# A helical minibinder against a PadR family regulator

The starting design was an 82-residue minibinder that laid its first helix across a PadR family transcriptional regulator from Bacillota.

Target sequence: MPESHERMALTEAVFYILLTLKKPLHGYGIMQKVSEMSGDSVQLGSGTLYGAINTLLNKGWIKIHRQEGTSRKKKEYIITDEGLHIAHQELRRLQHLTTLGEDILGGKDND

Starting binder sequence: DDDDEEYLDFALDFLRQVHDEFERRRRRGLSDGVLARMAAAMRDAVAVVVEHGAADEFLSEVDDDDAREFFREAFEEFRRNN

Computed backbone of the complex, before any changes:
């Protein structure tokens, strides 16, 4: 497919962020969930997170879900349908890699 | 410009969310480990807020003495090191 010859891999941070946004979250919430999901192996600074959020908004993979009441200060973000499609593509890519890794490094040789 | 204002708004909102977490966890106890992780998580936002002169404005929004001291110490630490 034409899409497959572009940059197909997401950064680990981007993939985690998309996964956290299956439900609406604000910036600190995203950071907390990414740390939790990754077992603290991915630790986003707020500046890095800000840059990633803007990139994902520009790509149309996430959108602003709600600003609390009349305040612009409590933005929440949520994944879009396009973002979900991208996340599923990354999942399939990772599944292929784990299958390959098991074939070469682990499951067959350990028998 | 508009990017600077957006980054400051993001940083202030980030600190408000850390403050909300501080209040939630206070009922269950705030371990030194939790406090250290909060301080680390907000380090960039602290820098942005101090550099834009918004630290006093943020502190005025914090009613709880323990939370205010936590954020005040973070702002002062940044100033001492920069």
């Amino acid at each position: 497919m034409p899409e497959s010859h572009e940059r197909m891999a997401l950064t680990e941070a981007v993939f985690y962020i998309l996964l956290t946004l299956k439900k609406p979250l604000h910036g600190y919430g995203i950071m907390q969930k990414v740390s939790e999901m990754s077992g603290d192996s991915v630790q986003l600074g707020s500046g890095t997170l800000y840059g990633a959020i803007n990139t994902l908004l520009n790509k149309g993979w996430i959108k602003i879900h709600r600003q609390e009441g009349t305040s612009r200060k409590k933005k929440e973000y949520i994944i879009t349908d396009e973002g979900l499609h991208i996340a599923h593509q990354e999942l399939r890519r990772l599944q292929h890699l784990t299958t390959l890794g098991e074939d070469i490094l682990g499951g067959k040789d350990n028998d | 410009d508009d990017d600077d204002e957006e980054y400051l708004d993001f940083a202030l909102d980030f600190l408000r969310q850390v403050h909300d977490e501080f209040e939630r966890r206070r009922r269950r106890g705030l371990s030194d480990g939790v406090l250290a992780r909060m301080a680390a998580a907000m380090r960039d936002a602290v820098a942005v807020v101090v550099e834009h002169g918004a630290a006093d404005e943020f502190l005025s929004e914090v009613d709880d003495d323990d939370a205010r001291e936590f954020f005040r110490e973070a702002f002062e630490e940044f100033r001492r090191n920069n």

On binder helix 1, F10 and F14 covered a largely nonpolar patch that included target Y28, M31, L49, Y50 and I53. On binder helix 2, D44 and A45 hydrogen-bonded to target G47 and S46, respectively.

All structures and outcomes here were computed, and none was confirmed by experiment. Each variant was made from the best design so far, called the reference, and compared with it. Residues belong to the binder unless marked as the target's.

## Helix 1 and the rim of the interface

The first variant combined E6A and Q17G. E6 had grazed target Y50, while Q17 had hydrogen-bonded to target H26 and the backbone of target Y28. The binder with both replacements was predicted to be comparable to the reference and was not kept. Glycine gave up both bonds, suggesting that they were worth little or that a new contact between D13 and target K74 compensated.

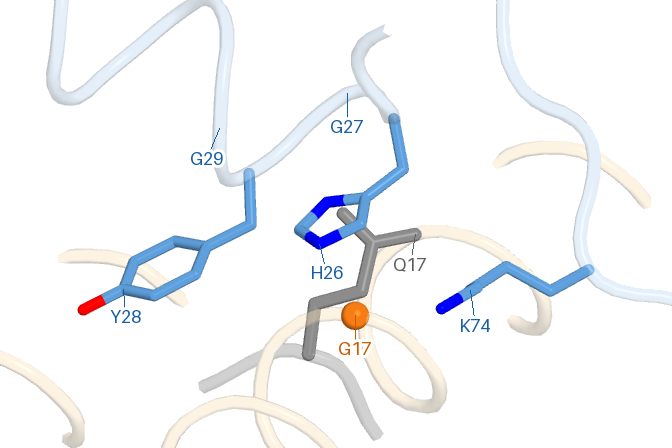
Q17G near target H26, G27, Y28, G29 and K74, with the old side chain gray, the new one orange and target residues blue. Only one of the repeated predictions is pictured each time, with dashes for its possible hydrogen bonds; some don't hold up in repeat predictions, and the text doesn't count them.

R25K changed a helix 1 residue with no lasting target contact. This variant was no different from the reference in predicted binding, so R25 stayed. Lysine kept the charge and also stood clear of the target. A hydrogen bond appeared between E21 and target Y28, without evident benefit.

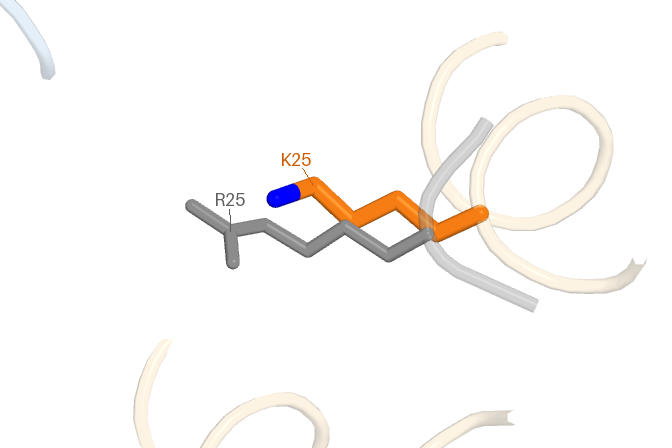
R25K, with no target residue near enough to draw.

R16A came with A41S. R16 had rested against the similarly charged target K73, and A41 had brushed target Y28, M31 and S46. Versus the reference, the variant was modelled as an equally good binder and was set aside. A16 lost touch with the target and S41 stayed marginal, so any relief of repulsion may have been offset by lost packing.

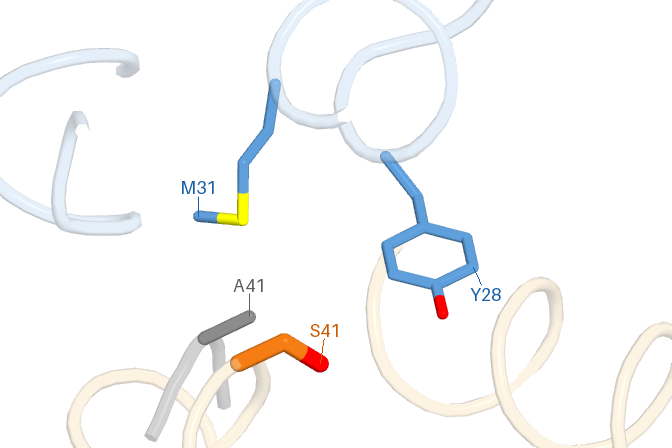
A41S beside target Y28 and M31.

Y7R replaced a ring that had lain against target G47 and Y50. With Y7R, predicted binding improved, and this became the reference. R7 still contacted target Y50 and now hydrogen-bonded to it through its own backbone, while R16 no longer crowded the charge of target K73. Removing the ring may have let the helix settle more favorably.

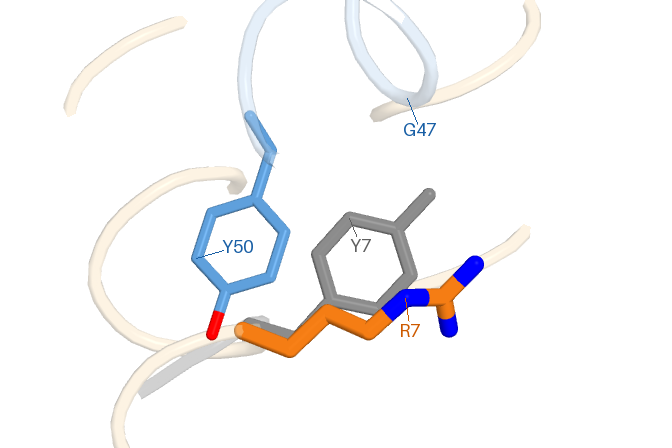
Y7R beside target G47 and Y50.

H19A altered a helix 1 position that made no consistent contact. The resulting binder was computed to be comparable to the reference, and H19 was retained. Alanine did not reach the target either, which probably explains the indifference.

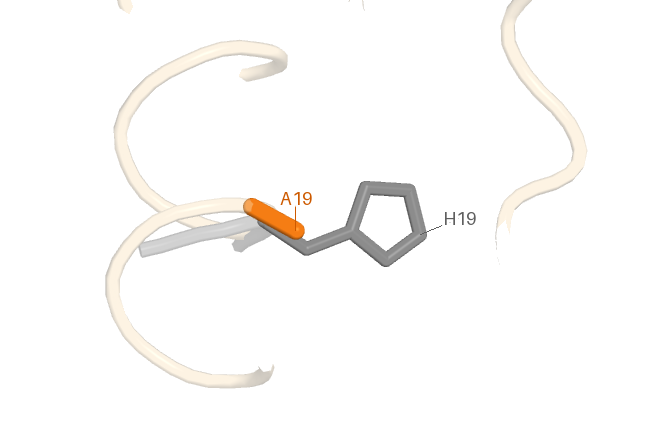
H19A, with no target residue within drawing range.

R7S, R16D, A45S and E61W were tried together. The backbones of R7 and A45 had bonded to target Y50 and S46, respectively, R16 had skimmed target K73, and E61 on helix 3 had formed a salt bridge with target R72. The variant matched the reference in predicted binding and was not adopted. S7 preserved the contacts with target Y50, so these did not require arginine. S45 added a hydrogen bond to target S46, while D16 and W61 made no stable contact.

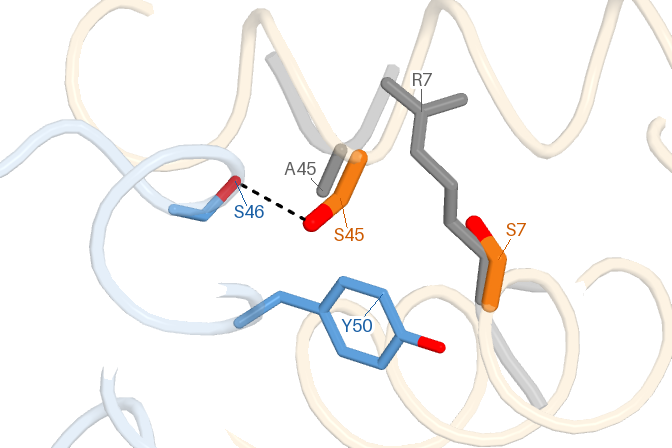
R7S and A45S with target S46 and Y50.

## Helix 2 and the central patch

D44A removed a carboxylate that had hydrogen-bonded to the backbone of target G47. Versus the reference, this was predicted to be the weaker binder, and it was dropped. A44 only grazed target S46 and G47, A41 gained contacts, and F14 shifted from target M31 to target L49. The lost bond alone need not explain the result, since alanine may also have seated the helices less well.

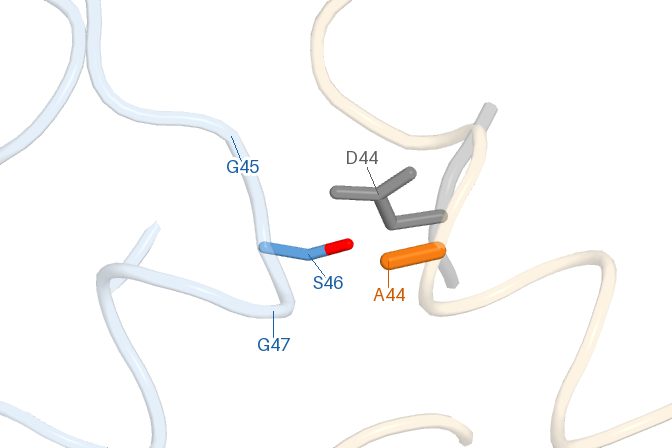
D44A beside target G45, S46 and G47.

The next variant carried F14Q, Q17Y, E21R and A41G. F14 had nestled among target G27, Y28, M31 and S46, and the other three had all touched target Y28, A41 only lightly. With these replacements, predicted binding weakened greatly, and the reference stood. No reliable binding arrangement emerged. Putting polar glutamine on the nonpolar patch is a plausible cause, though it was not isolated.

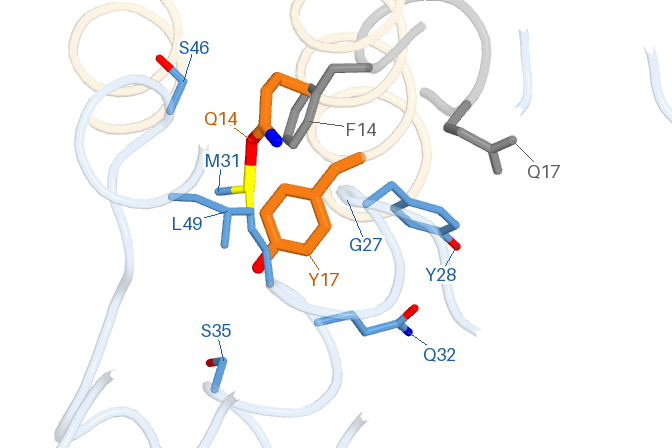
F14Q and Q17Y with target G27, Y28, M31, Q32, S35, S46 and L49.

F10W, F14L, R16N and V18F followed. F10 had contacted target L49, Y50 and I53, with F14 in the adjoining site, R16 just reaching target K73 and V18 against target Y28. This binder was modelled as weaker than the reference and was discarded. W10 hydrogen-bonded to target Y77 but left target I53, L14 kept the old partners, and F18 added target M31. Leucine may have filled its site less fully than a ring, but the replacements could not be judged separately.

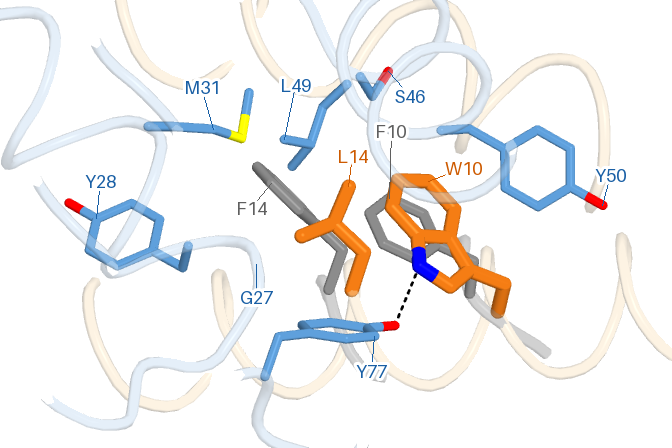
F14L and F10W among target G27, Y28, M31, S46, L49, Y50 and Y77.

A45S was then tried alone, where the alanine backbone had bonded to target S46. The variant was no different from the reference in computed binding and was not kept. Serine added a side-chain hydrogen bond to the same partner, perhaps only repaying the cost of giving up bonds to water.

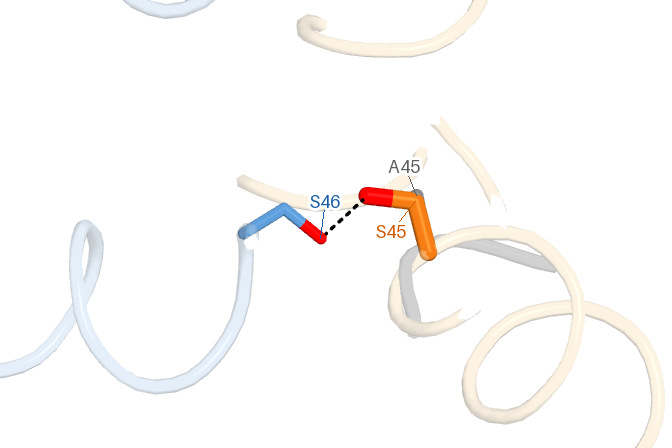
A45S beside target S46.

E6M, F14W, A45S and E61R were combined next. E6 had brushed target Y50, F14 had occupied the site by target Y28 and M31, A45 had bonded to target S46, and E61 had paired with target R72. Versus the reference, this was predicted to be the stronger binder, and all four replacements were carried forward. W14 kept the old contacts and reached target L49, M6 leaned on target Y50, S45 added its hydrogen bond, and R61 lost the salt bridge. Since A45S alone had been neutral, fuller nonpolar packing is a likely explanation, though no single replacement can be credited.

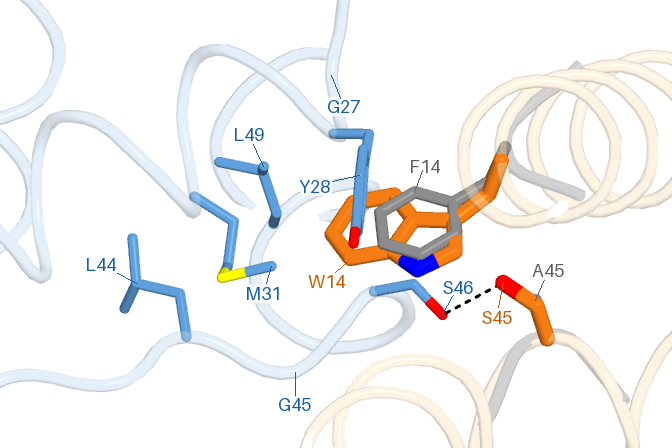
F14W and A45S with target G27, Y28, M31, L44, G45, S46 and L49.

## The surface around target Y50

F10W enlarged a ring surrounded by target G27, S46, L49, Y50, I53 and Y77. With F10W, predicted binding held steady, and F10 remained. Tryptophan kept most of the packing and hydrogen-bonded to target S46, while S45 lost its backbone bond to that residue. The site apparently had room for a larger ring, but the exchange brought no net gain.

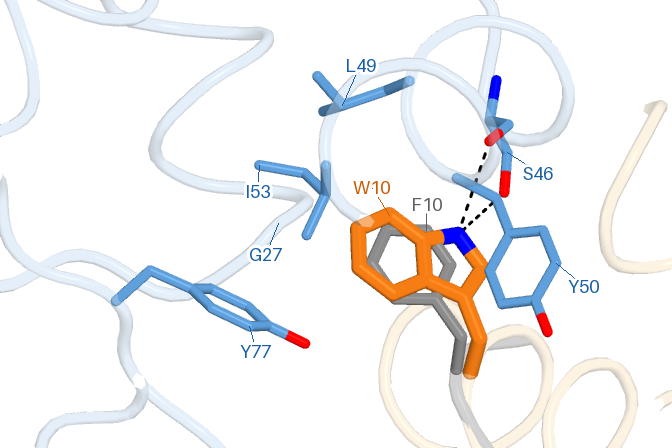
F10W among target G27, S46, L49, Y50, I53 and Y77.

R7I was paired with D13E. R7 had both touched and bonded to target Y50, and D13 had lightly contacted target H26, K73, K74 and K75. This binder was predicted to be weaker than the reference and was dropped. I7 still met target Y50 but lacked the backbone bond, D3 lost a hydrogen bond to the same tyrosine, and E13 grazed only target K74. Isoleucine, which branches close to the backbone, may have disturbed the seating of this end of the helix.

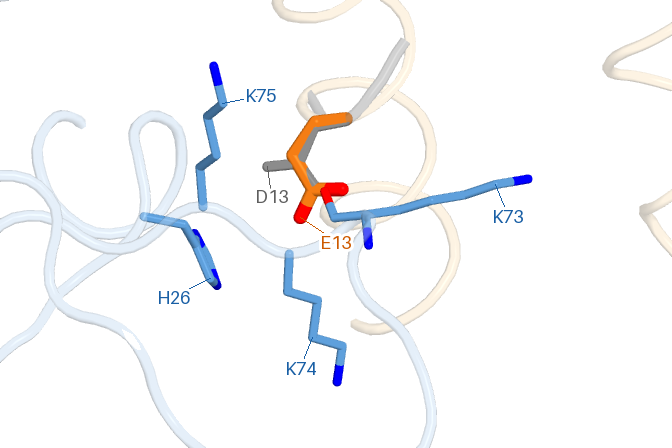
D13E near target H26, K73, K74 and K75.

F10Y added a hydroxyl to the ring lying against target L49, Y50, I53 and their neighbors. The variant was a far weaker binder than the reference in the prediction, so F10 stayed. It could not be placed on the target with confidence. Because the larger tryptophan had been tolerated, the likely problem was a polar group at the ring's tip, buried without room or a suitable partner.

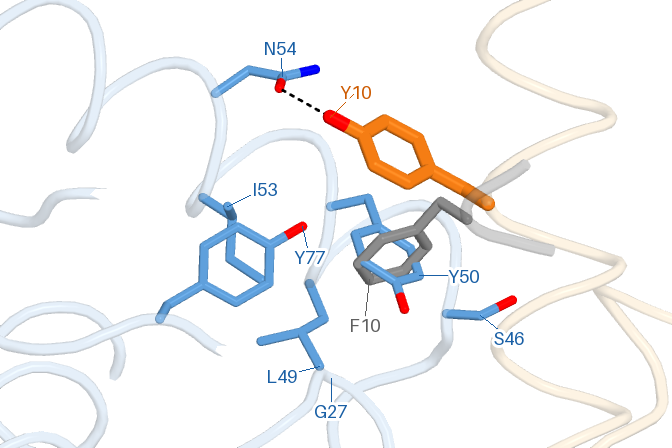
F10Y with target G27, S46, L49, Y50, I53, N54 and Y77.

D3F, F10S, W14K and R16Y came together. D3 had hydrogen-bonded to target Y50, F10 and W14 had covered the central patch, and R16 had made no regular contact. Versus the reference, the variant was computed to be a much weaker binder and was not kept. There was no dependable complex to inspect. Trading both central rings for a small polar residue and a charged one probably removed the hydrophobic core of the interface.

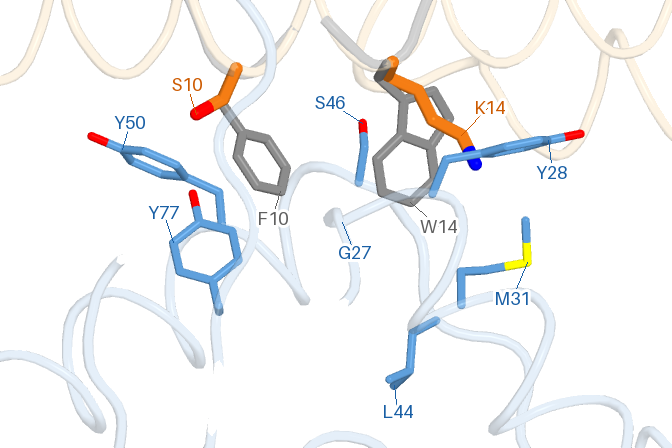
F10S and W14K, laid onto the earlier design's pose, with target G27, Y28, M31, L44, S46, Y50 and Y77.

A11M lengthened a helix 1 side chain that had made no persistent target contact. With A11M, predicted binding improved, giving a new reference. M11 reached target S46, probably extending the buried surface beside the two rings. The gain came despite the loss of M6's packing against target Y50 and of hydrogen bonds from Q17 to target H26 and from D44 to target S46.

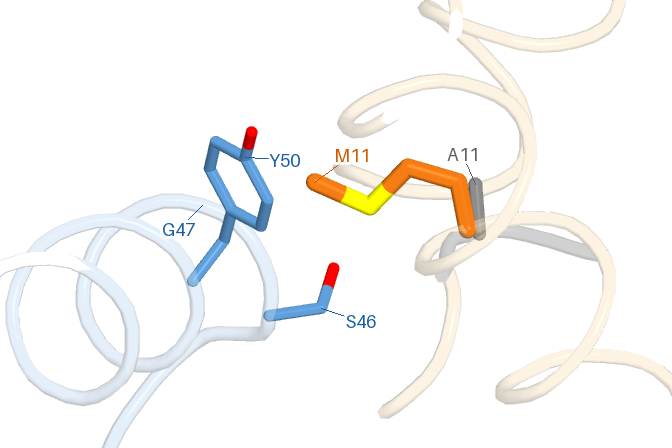
A11M beside target S46, G47 and Y50.

## The polar edges

D13E was now tried alone, where aspartate had skimmed target H26, K74 and K75. The binder was modelled as comparable to the reference, and D13 was retained. E13 brushed only target K74, and Q17 regained its bond to target H26. This suggested that R7I had caused the decline when the two were paired, although the reference had since changed.

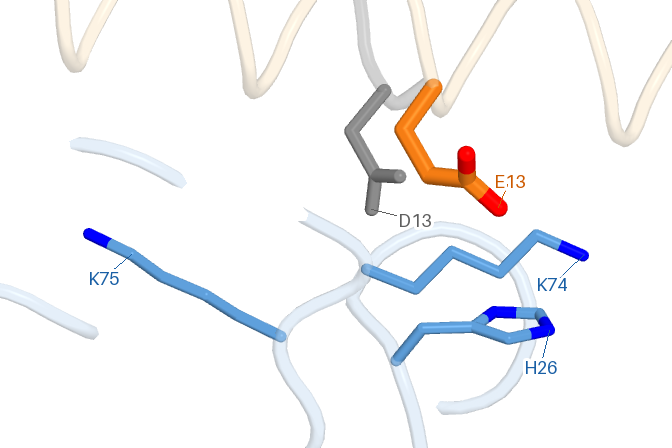
D13E near target H26, K74 and K75.

Q17G was combined with D44G. Q17 had lain against target H26 and Y28, while D44 had touched target G47 and bonded to its backbone. The variant was predicted to be a stronger binder than the reference and took its place. Both glycines made only glancing contacts, but D13 now met target K74 and bonded to the backbone of target K75, and M6 returned to target Y50. R7 lost its backbone bond to target Y50, and F10 left target S46. Removing both side chains may have allowed a better overall fit. Q17G had been neutral alongside E6A, and D44A unfavorable, so the benefit may depend on glycine at 44 or on the surrounding replacements.

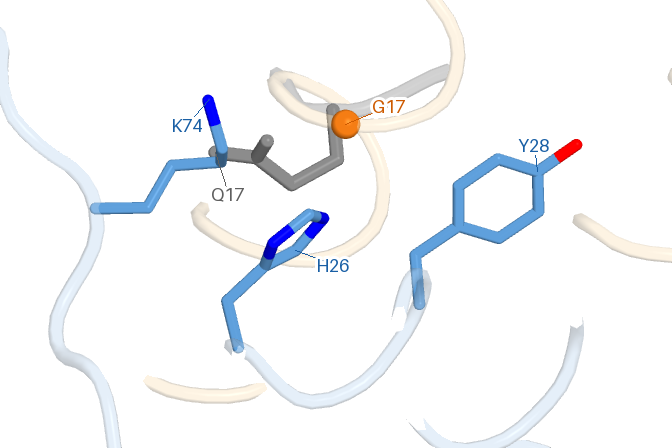
Q17G near target H26, Y28 and K74.

## The whole interface

That variant was the best overall, with a confidently modelled interface and far better predicted binding than the start. It carried E6M, Y7R, A11M, F14W, Q17G, D44G, A45S and E61R.

Final binder sequence: DDDDEMRLDFMLDWLRGVHDEFERRRRRGLSDGVLARMAAAMRGSVAVVVEHGAADEFLSRVDDDDAREFFREAFEEFRRNN

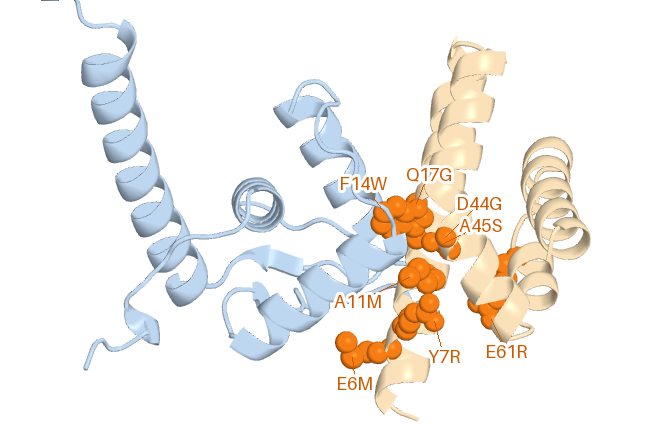
The final complex, with the target pale blue, the binder pale orange and side chains that differ from the start as orange spheres.

The predictions favored an aromatic core on helix 1: phenylalanine or tryptophan at 10, facing target L49, Y50 and I53, and a large ring at 14, facing target Y28 and M31. Beside it, they favored methionine at 11 against target S46, and arginine over tyrosine at 7, where serine also seemed tolerated. In the best design, D3 and M6 helped hold target Y50, V18 and E21 met target Y28, and S45 bonded to target S46. At the edge, D13, R16 and a salt bridge from D20 engaged target K74. Glycines at 17 and 44 were favored as a pair.

The predictions argued against tyrosine at 10 and alanine at 44 and, less directly, against isoleucine at 7 and smaller or polar side chains at 10 and 14. Extra hydrogen bonds did not by themselves ensure better predicted binding, and the largest losses all involved a polar group replacing or extending a central ring.